# Fitting an antibody to the helices of a WXG100 protein

How do you grip a helical surface where acids, arginines and nonpolar side chains sit side by side? A binder has to cover the greasy patches while offering partners to the charges it takes out of water. That is the problem posed here by a WXG100 family type VII secretion target, and the binder is an antibody Fv. All structures and binding outcomes below are computed predictions, not measurements.

Target sequence: MAHTFEELVEKQRAADLAHSRVLELRDRYGPPASGQWTETQSGTYETALRAWRDLARDAQTALNEYARDEGRPRADVEADVEEAATGPAQP

Starting Fv: VH: QVQLVQSGAEVKKPGSSVKVSCKASGGSLSNFAIHWVRQAPGQGLEWMGGIIPISGTTDYNQRFKGRVTITADESTSTAYMELSSLRSEDTAVYYCARVRSPSLTLWPLRYWGQGTLVTVSS VL: DIVMTQTPLSLSVTPGQPASISCRSSQSVLEGGVMDLLHWYLQKPGQSPQLLIYFDDIQASGVPDRFSGSGSGTDFTLKISRVEAEDVGVYYCMQTLQSPLTFGQGTKLEIK

Predicted complex (target, then binder):
């Protein structure tokens, strides 16, 4: 289960996408406290939140393990991953 | 290492303004938010506001309404906080912080600058 | 504004002993029924704040396992299972559920 640098970038991009999904749903459904969400909308939002939390944790865990295995400072690895994840994905 | 480098300490007179810069090393500001937090001597942390540089979206703590302006120059990867109508109570260390987020809420403040001491005295 | 109240404001701990810091919010910081937007920072003497715990119980990168967070809704606790000399500083909780983002008053931890 060794991580590659590209795997770290992919995990970071997945976490970023999940974050954007949460924000999109908040915008589309209105504030969660509005009381106007259907049961389906509430469930969809909760699923998106859990996915974001889990993907964010997964990305951080993989980054920690990679940095440890490579003997590199964690902050340096994170900076490289952040820079790479900001760029466009290859087609 | 990700670094936020802030401008140097300043001494200001009451009634004047101060503009603190915060330069991010290492490329694009895409997907980042920049926040400003201050800390008066011996006191706790107080959020002032933030900006999402790519969109220009800002948000401010209403406690500073009308006195704080936060801007960013994406071409130089630098954010700025300007506080006007300075008073002695504004003497504090001003920090910038960066987080990988397209939102000014939800995600915690991850990387912090070294802080800039602003002293307001007559 | 969501008010964050920390207790105690100061504590002195013998090295190797546990420490516990409480943070209470004036309203729930639970987002969407599933995620507490409550975070913990340590500010060591002369340094900028550093993130320790986010989303209540997730350790930030590089944070030792002896730091853990727990709680939900309005009541949260940071625990240090065995305090070390390097843990000296001021601990802050912070919420990111809504603007303005707000911090607790801080808890100063000293070794003794």
């Amino acid at each position: 289960m060794a991580h590659t640098f590209e795997e770290l970038v992919e995990k970071q991009r997945a976490a970023d996408l999940a974050h954007s999904r949460v924000l999109e749903l908040r915008d589309r459904y209105g504030p969660p406290a509005s009381g106007q969400w259907t049961e389906t909308q509430s469930g969809t939002y909760e699923t998106a939140l859990r996915a974001w939390r889990d993907l964010a944790r997964d990305a951080q865990t993989a980054l920690n393990e990679y940095a440890r295995d490579e003997g590199r400072p964690r902050a340096d690895v994170e900076a490289d991953v952040e820079e790479a994840a900001t760029g466009p994905a290859q087609p | 290492q990700v670094q936020l480098v802030q401008s140097g300490a300043e001494v200001k007179k009451p009634g004047s303004s101060v503009k603190v810069s915060c330069k991010a090393s290492g490329g694009s500001l895409s997907n980042f938010a920049i926040h400003w937090v201050r800390q008066a001597p011996g006191q706790g942390l107080e959020w002032m506001g933030g900006i999402i540089p790519i969109s220009g979206t800002t948000d401010y703590n209403q406690r500073f309404k009308g006195r704080v302006t936060i801007t960013a120059d994406e071409s130089t990867s630098t954010a700025y906080m300007e506080l006007s109508s300075l008073r002695s109570e504004d003497t504090a260390v001003y920090y910038c912080a960066r987080v990988r987020s397209p939102s000014l809420t939800l995600w915690p403040l991850r990387y912090w600058g070294q802080g800039t001491l602003v002293t307001v005295s007559s | 504004d969501i008010v964050m109240t920390q207790t105690p404001l100061s504590l002195s701990v013998t090295p190797g002993q546990p420490a516990s810091i409480s943070c209470r919010s004036s309203q729930s910081v639970l987002e969407g029924g599933v995620m507490d937007l409550l975070h913990w920072y340590l500010q060591k003497p002369g340094q900028s704040p550093q993130l320790l715990i986010y989303f209540d119980d997730i350790q930030a990168s590089g944070v030792p396992d002896r730091f853990s967070g727990s709680g939900s809704g309005t009541d949260f606790t940071l625990k240090i299972s065995r305090v070390e000399a390097e843990d000296v500083g001021v601990y802050y909780c912070m919420q990111t559920l809504q603007s303005p983002l707000t911090f607790g008053q801080g808890t100063k931890l000293e070794i003794k």

Binder residues are marked HC (heavy chain) or LC (light chain) and numbered sequentially along each chain, not by an antibody scheme. Each step makes one mutation in the running best, which begins as the starting Fv.

## The heavy chain loops

Consider HC R100→S, in CDR-H3. Predicted affinity falls relative to the running best. The arginine forms a salt bridge with target D16, rests against target Q12, and hydrogen-bonds to target T86 and the backbone of target E82. The serine variant cannot be placed reliably, plausibly because a short, neutral side chain cannot span those partners.

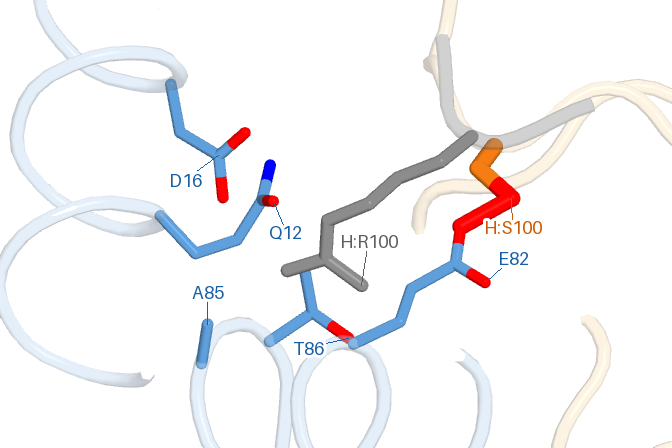
HC R100→S near target Q12, D16, E82 and T86, with the old side chain gray, the new one orange and target residues blue. Throughout, dashed lines are the polar contacts of just the one model drawn; the description keeps to bonds found in a majority of the models.

The HC S101→T mutant should bind about as well as the running best. The serine only grazes target H19, whereas threonine hydrogen-bonds to it. Such a bond may merely repay the cost of displacing water, and the serine stays.

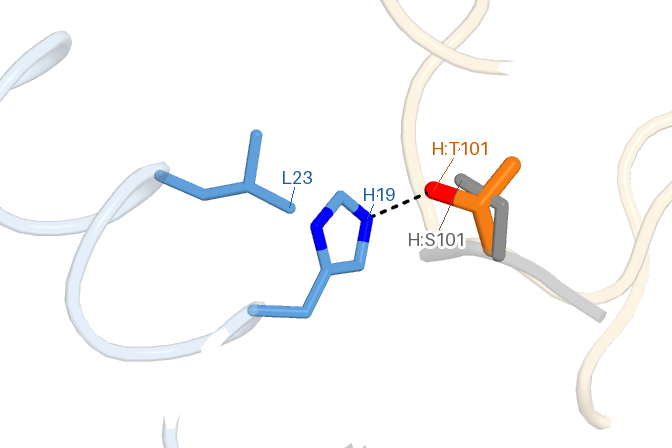
HC S101→T beside target H19 and L23.

When HC F32→Y is introduced into CDR-H1, predicted binding is essentially unchanged. Both rings lie against target E82, and the tyrosine hydroxyl adds a hydrogen bond to it. With no clear benefit from that bond, phenylalanine is kept.

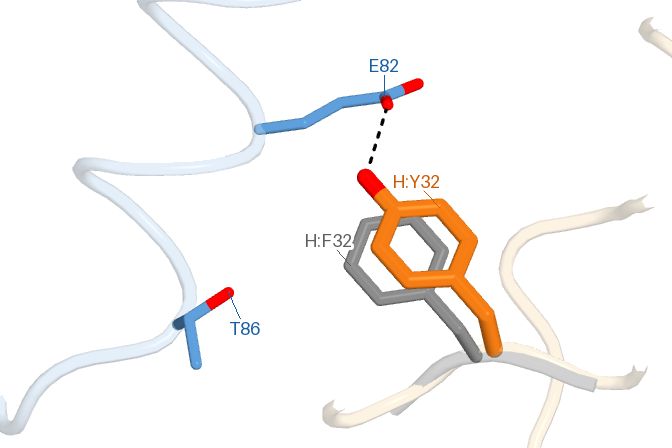
HC F32→Y beside target E82 and T86.

## CDR-L1 and the surface around target Y45

The predicted outcome of LC E31→Y is a large loss of binding. The glutamate pairs with target R26, hydrogen-bonds to target Y45, and sits against that ring and target L49. Tyrosine gives no dependable model of the complex, but lost charge and added bulk are both reasonable suspects.

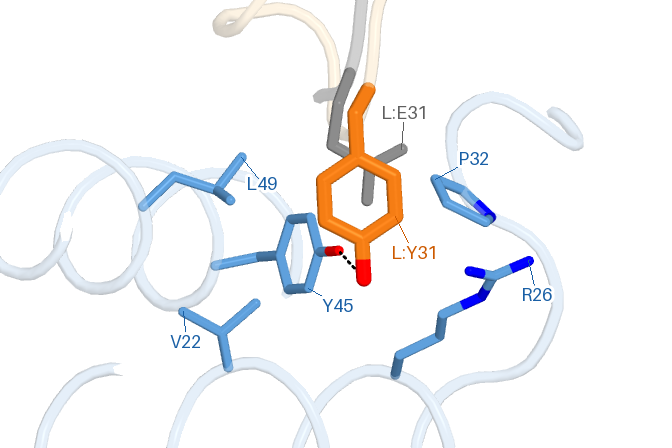
LC E31→Y among target R26, Y45 and L49.

For the LC G32→I variant, modelled binding deteriorates. The glycine just brushes target Y45, E46 and L49, and the isoleucine variant has no clear docking position. A branched side chain may crowd this spot or resist a backbone shape that glycine allows.

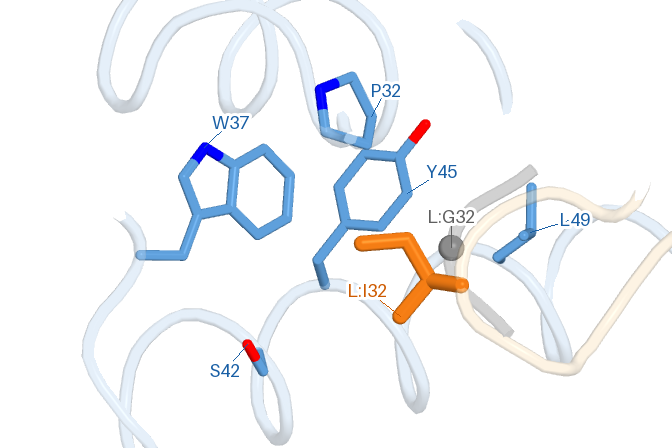
LC G32→I near target P32, Y45 and L49.

## CDR-H3 and the first loop of each chain

Our calculations indicate that HC P102→R strongly favors complex formation, and it joins the running best. The proline lies against target H19 and L23, yet the arginine hardly meets either, so its own contacts do not explain the gain. Nearby, HC S101 gains a hydrogen bond to target H19 and HC L106 settles against target R26, while HC R100 leaves target Q12. Removing proline's backbone constraint may let the loop seat itself better.

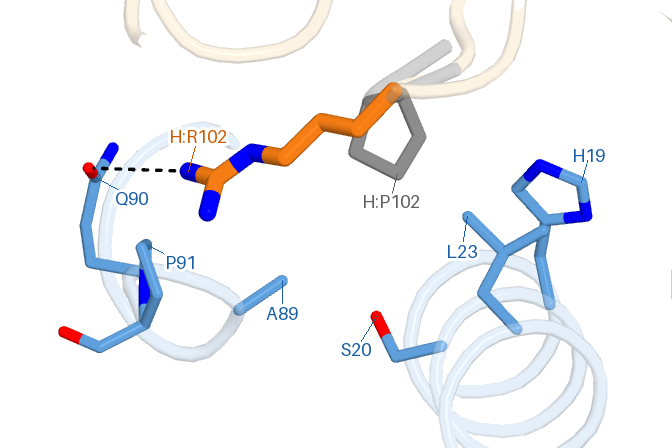
HC P102→R with target H19, S20 and L23.

Consider HC R100→V. Predicted affinity drops sharply against the updated running best. Valine touches target E82 and T86, but cannot reproduce arginine's salt bridge to target D16 or its hydrogen bond to the target E82 backbone. The binder shifts, separating HC S101 from target H19, LC V34 from target R50 and LC F55 from target R53. Together with the serine result, this suggests that the position needs reach and positive charge.

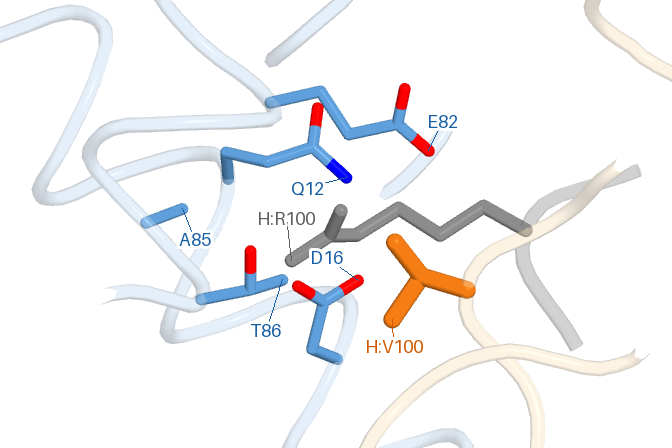
HC R100→V near target D16, E82 and T86.

The LC E31→L mutant is expected to bind far less avidly than the running best. Leucine is roughly glutamate's size but can neither pair with target R26 nor hydrogen-bond to target Y45. No trustworthy arrangement emerges, and bulk alone now looks an unlikely explanation at this position.

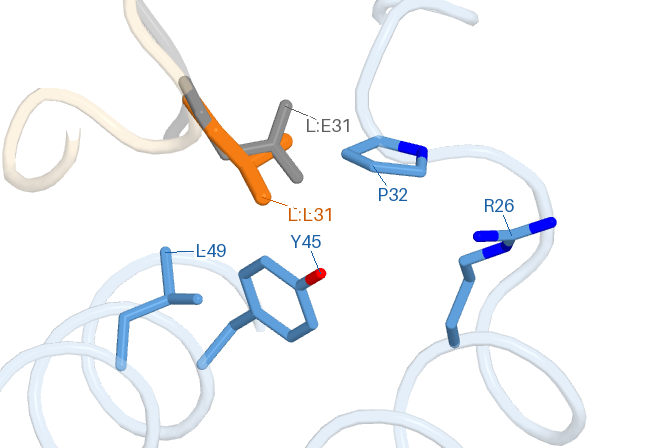
LC E31→L among target R26, Y45 and L49.

When HC S30→H is introduced into CDR-H1, predicted binding is greatly weakened. Serine skims target T86, and histidine finds no lasting partner. Elsewhere, HC R100 loses its packing against target E82, and LC F55 its backbone hydrogen bond to target R53. The effect may be indirect, since the local contacts do not account for its size.

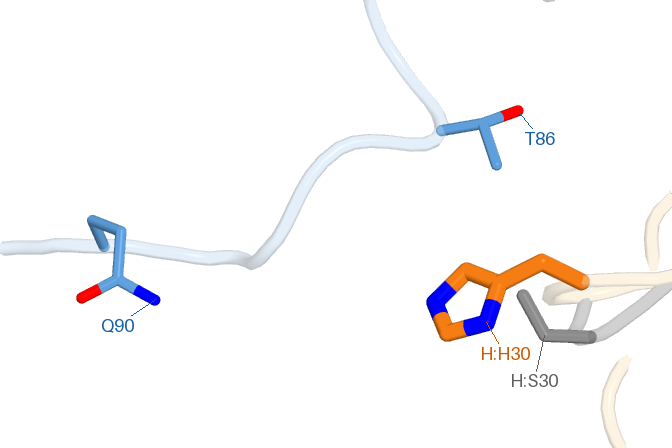
HC S30→H near target T86 and Q90.

The computed outcome of LC E31→Y, now alongside HC R102, is again a large loss of binding. The carboxylate serving target R26 and Y45 is removed, and the complex cannot be modelled with confidence. The altered CDR-H3 apparently does not compensate.

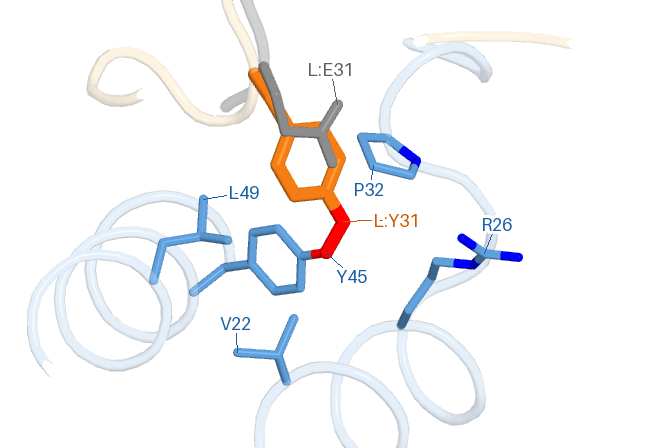
LC E31→Y with target V22, R26, Y45 and L49.

## CDR-L2 and the base of CDR-H3

For the LC S61→Q variant, predicted binding worsens. This CDR-L2 serine sits at the fringe of target Q60, N64 and R74, whereas glutamine presses against them and hydrogen-bonds to target N64. The added contact does not explain the loss, though ordering and desolvating a longer polar side chain may cost more than it returns.

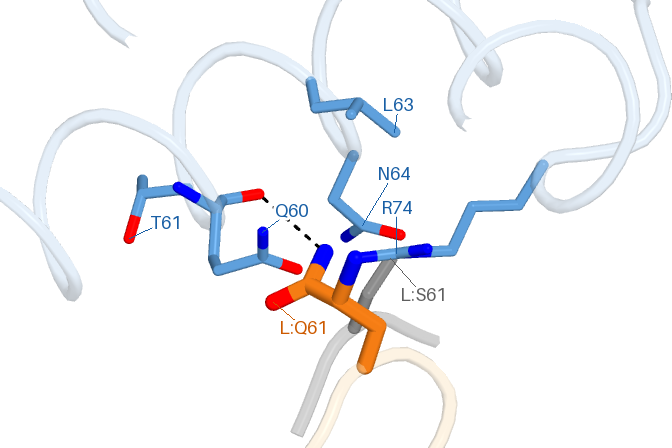
LC S61→Q beside target Q60, N64 and R74.

Our calculations indicate that HC R98→K strongly disfavors complex formation. Arginine forms a salt bridge with target E82, while lysine, despite its matching charge, holds no stable contact. LC D57 gains a salt bridge to target R57, but LC F55 loses its backbone hydrogen bond to target R53. The reach and shape of arginine's guanidinium group probably matter here.

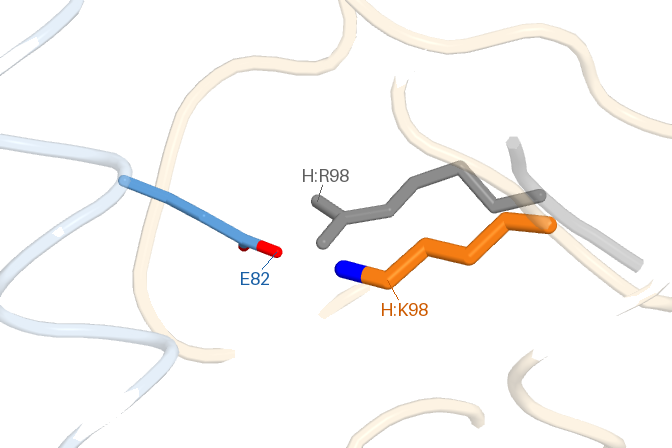
HC R98→K beside target E82.

## Around target L23, R26 and W52

Consider HC S103→Y, in CDR-H3. Predicted affinity is much lower than for the running best. Serine fits against target L23, and the tyrosine variant's placement is uncertain. There may simply be too little room for a ring.

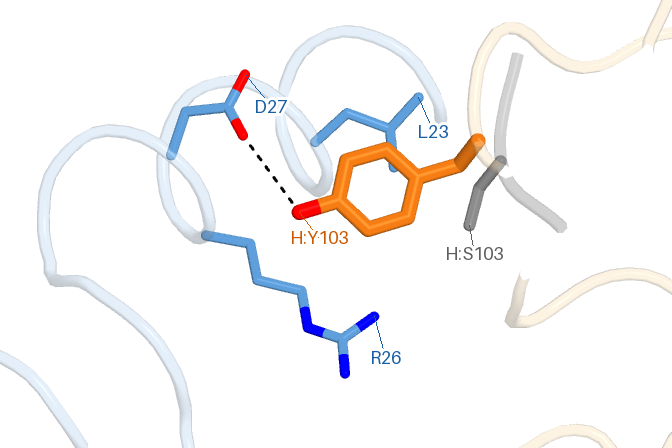
HC S103→Y near target L23, R26 and D27.

The HC W107→L mutant is expected to bind more avidly, and it becomes the running best. The CDR-H3 tryptophan contacts target H19, W52 and A56, and leucine gives up only target A56. The light chain also adjusts: LC D57 forms a salt bridge with target R57, LC S61 hydrogen-bonds to target E78, and LC I58 trades target R53 for Q60. The smaller hydrophobic side chain may let CDR-L2 fit more closely.

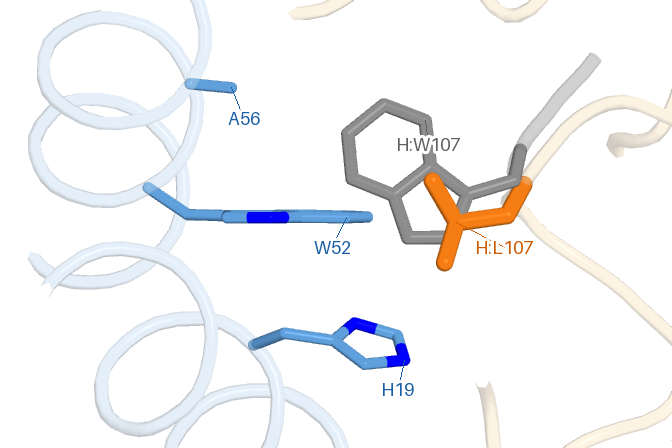
HC W107→L among target H19, W52 and A56.

When LC E31→F is introduced, modelled binding is severely weakened. Phenylalanine offers nothing to replace glutamate's polar bonds to target R26 and Y45, and no reliable binding geometry is found. As with tyrosine and leucine, the missing carboxylate is the likeliest cause.

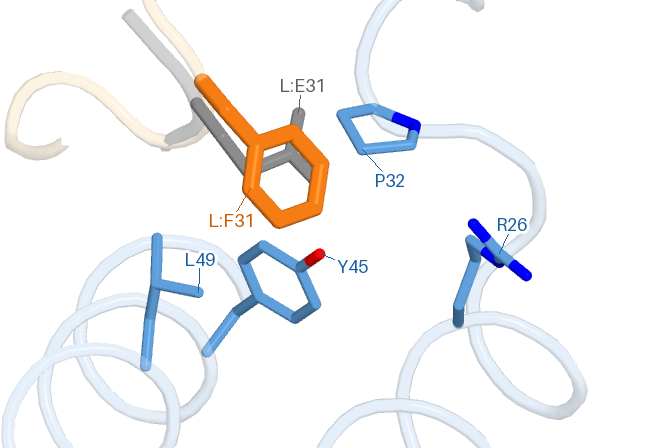
LC E31→F among target R26, Y45 and L49.

The predicted outcome of LC M35→D, in CDR-L1, is a loss of binding. Methionine lies across target W52 and R53, while aspartate forms a salt bridge with that arginine but abandons the tryptophan. Among other rearrangements, HC L106 leaves target W52, HC L107 leaves target H19, and HC R110 approaches the like charge of target R74. The new ion pair seems a poor exchange for the nonpolar cover.

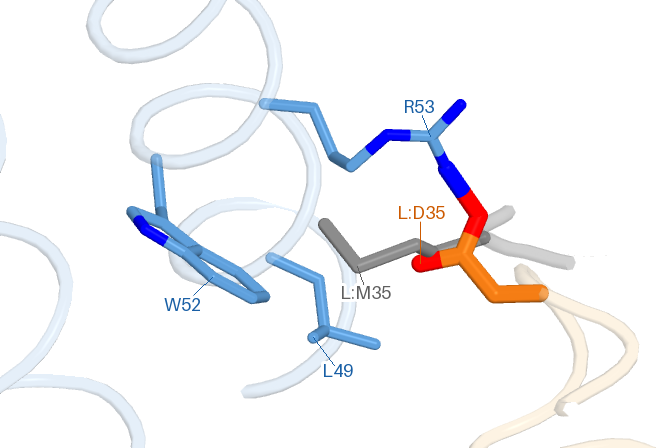
LC M35→D beside target L49, W52 and R53.

## The whole interface

The best design overall carries HC P102→R/W107→L. It is predicted to bind far better than the start, and its interface is modelled with confidence.

Final Fv: VH: QVQLVQSGAEVKKPGSSVKVSCKASGGSLSNFAIHWVRQAPGQGLEWMGGIIPISGTTDYNQRFKGRVTITADESTSTAYMELSSLRSEDTAVYYCARVRSRSLTLLPLRYWGQGTLVTVSS VL: DIVMTQTPLSLSVTPGQPASISCRSSQSVLEGGVMDLLHWYLQKPGQSPQLLIYFDDIQASGVPDRFSGSGSGTDFTLKISRVEAEDVGVYYCMQTLQSPLTFGQGTKLEIK

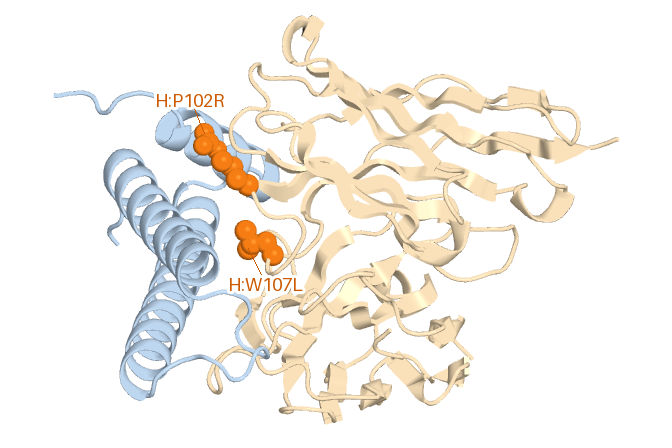
The final complex, with the target pale blue, the binder pale orange and the side chains changed by HC P102→R/W107→L as orange spheres.

The predictions favor well-placed charged anchors: arginine at HC 98 for target E82, arginine at HC 100 for target D16, and glutamate at LC 31 for target R26 and Y45. Every replacement tried at these positions lowers predicted binding, even lysine for arginine.

Around target W52, the models favor nonpolar side chains, with methionine over aspartate at LC 35 and leucine over the bulkier tryptophan at HC 107. At HC 102 they prefer arginine to proline, possibly for the sake of loop shape. HC 101 accepts serine or threonine, and HC 32 phenylalanine or tyrosine.

They also favor keeping HC S30, HC S103, LC G32 and LC S61 small. Avoid enlarging these, neutralizing the anchors, or giving up the cover on target W52 for an extra salt bridge.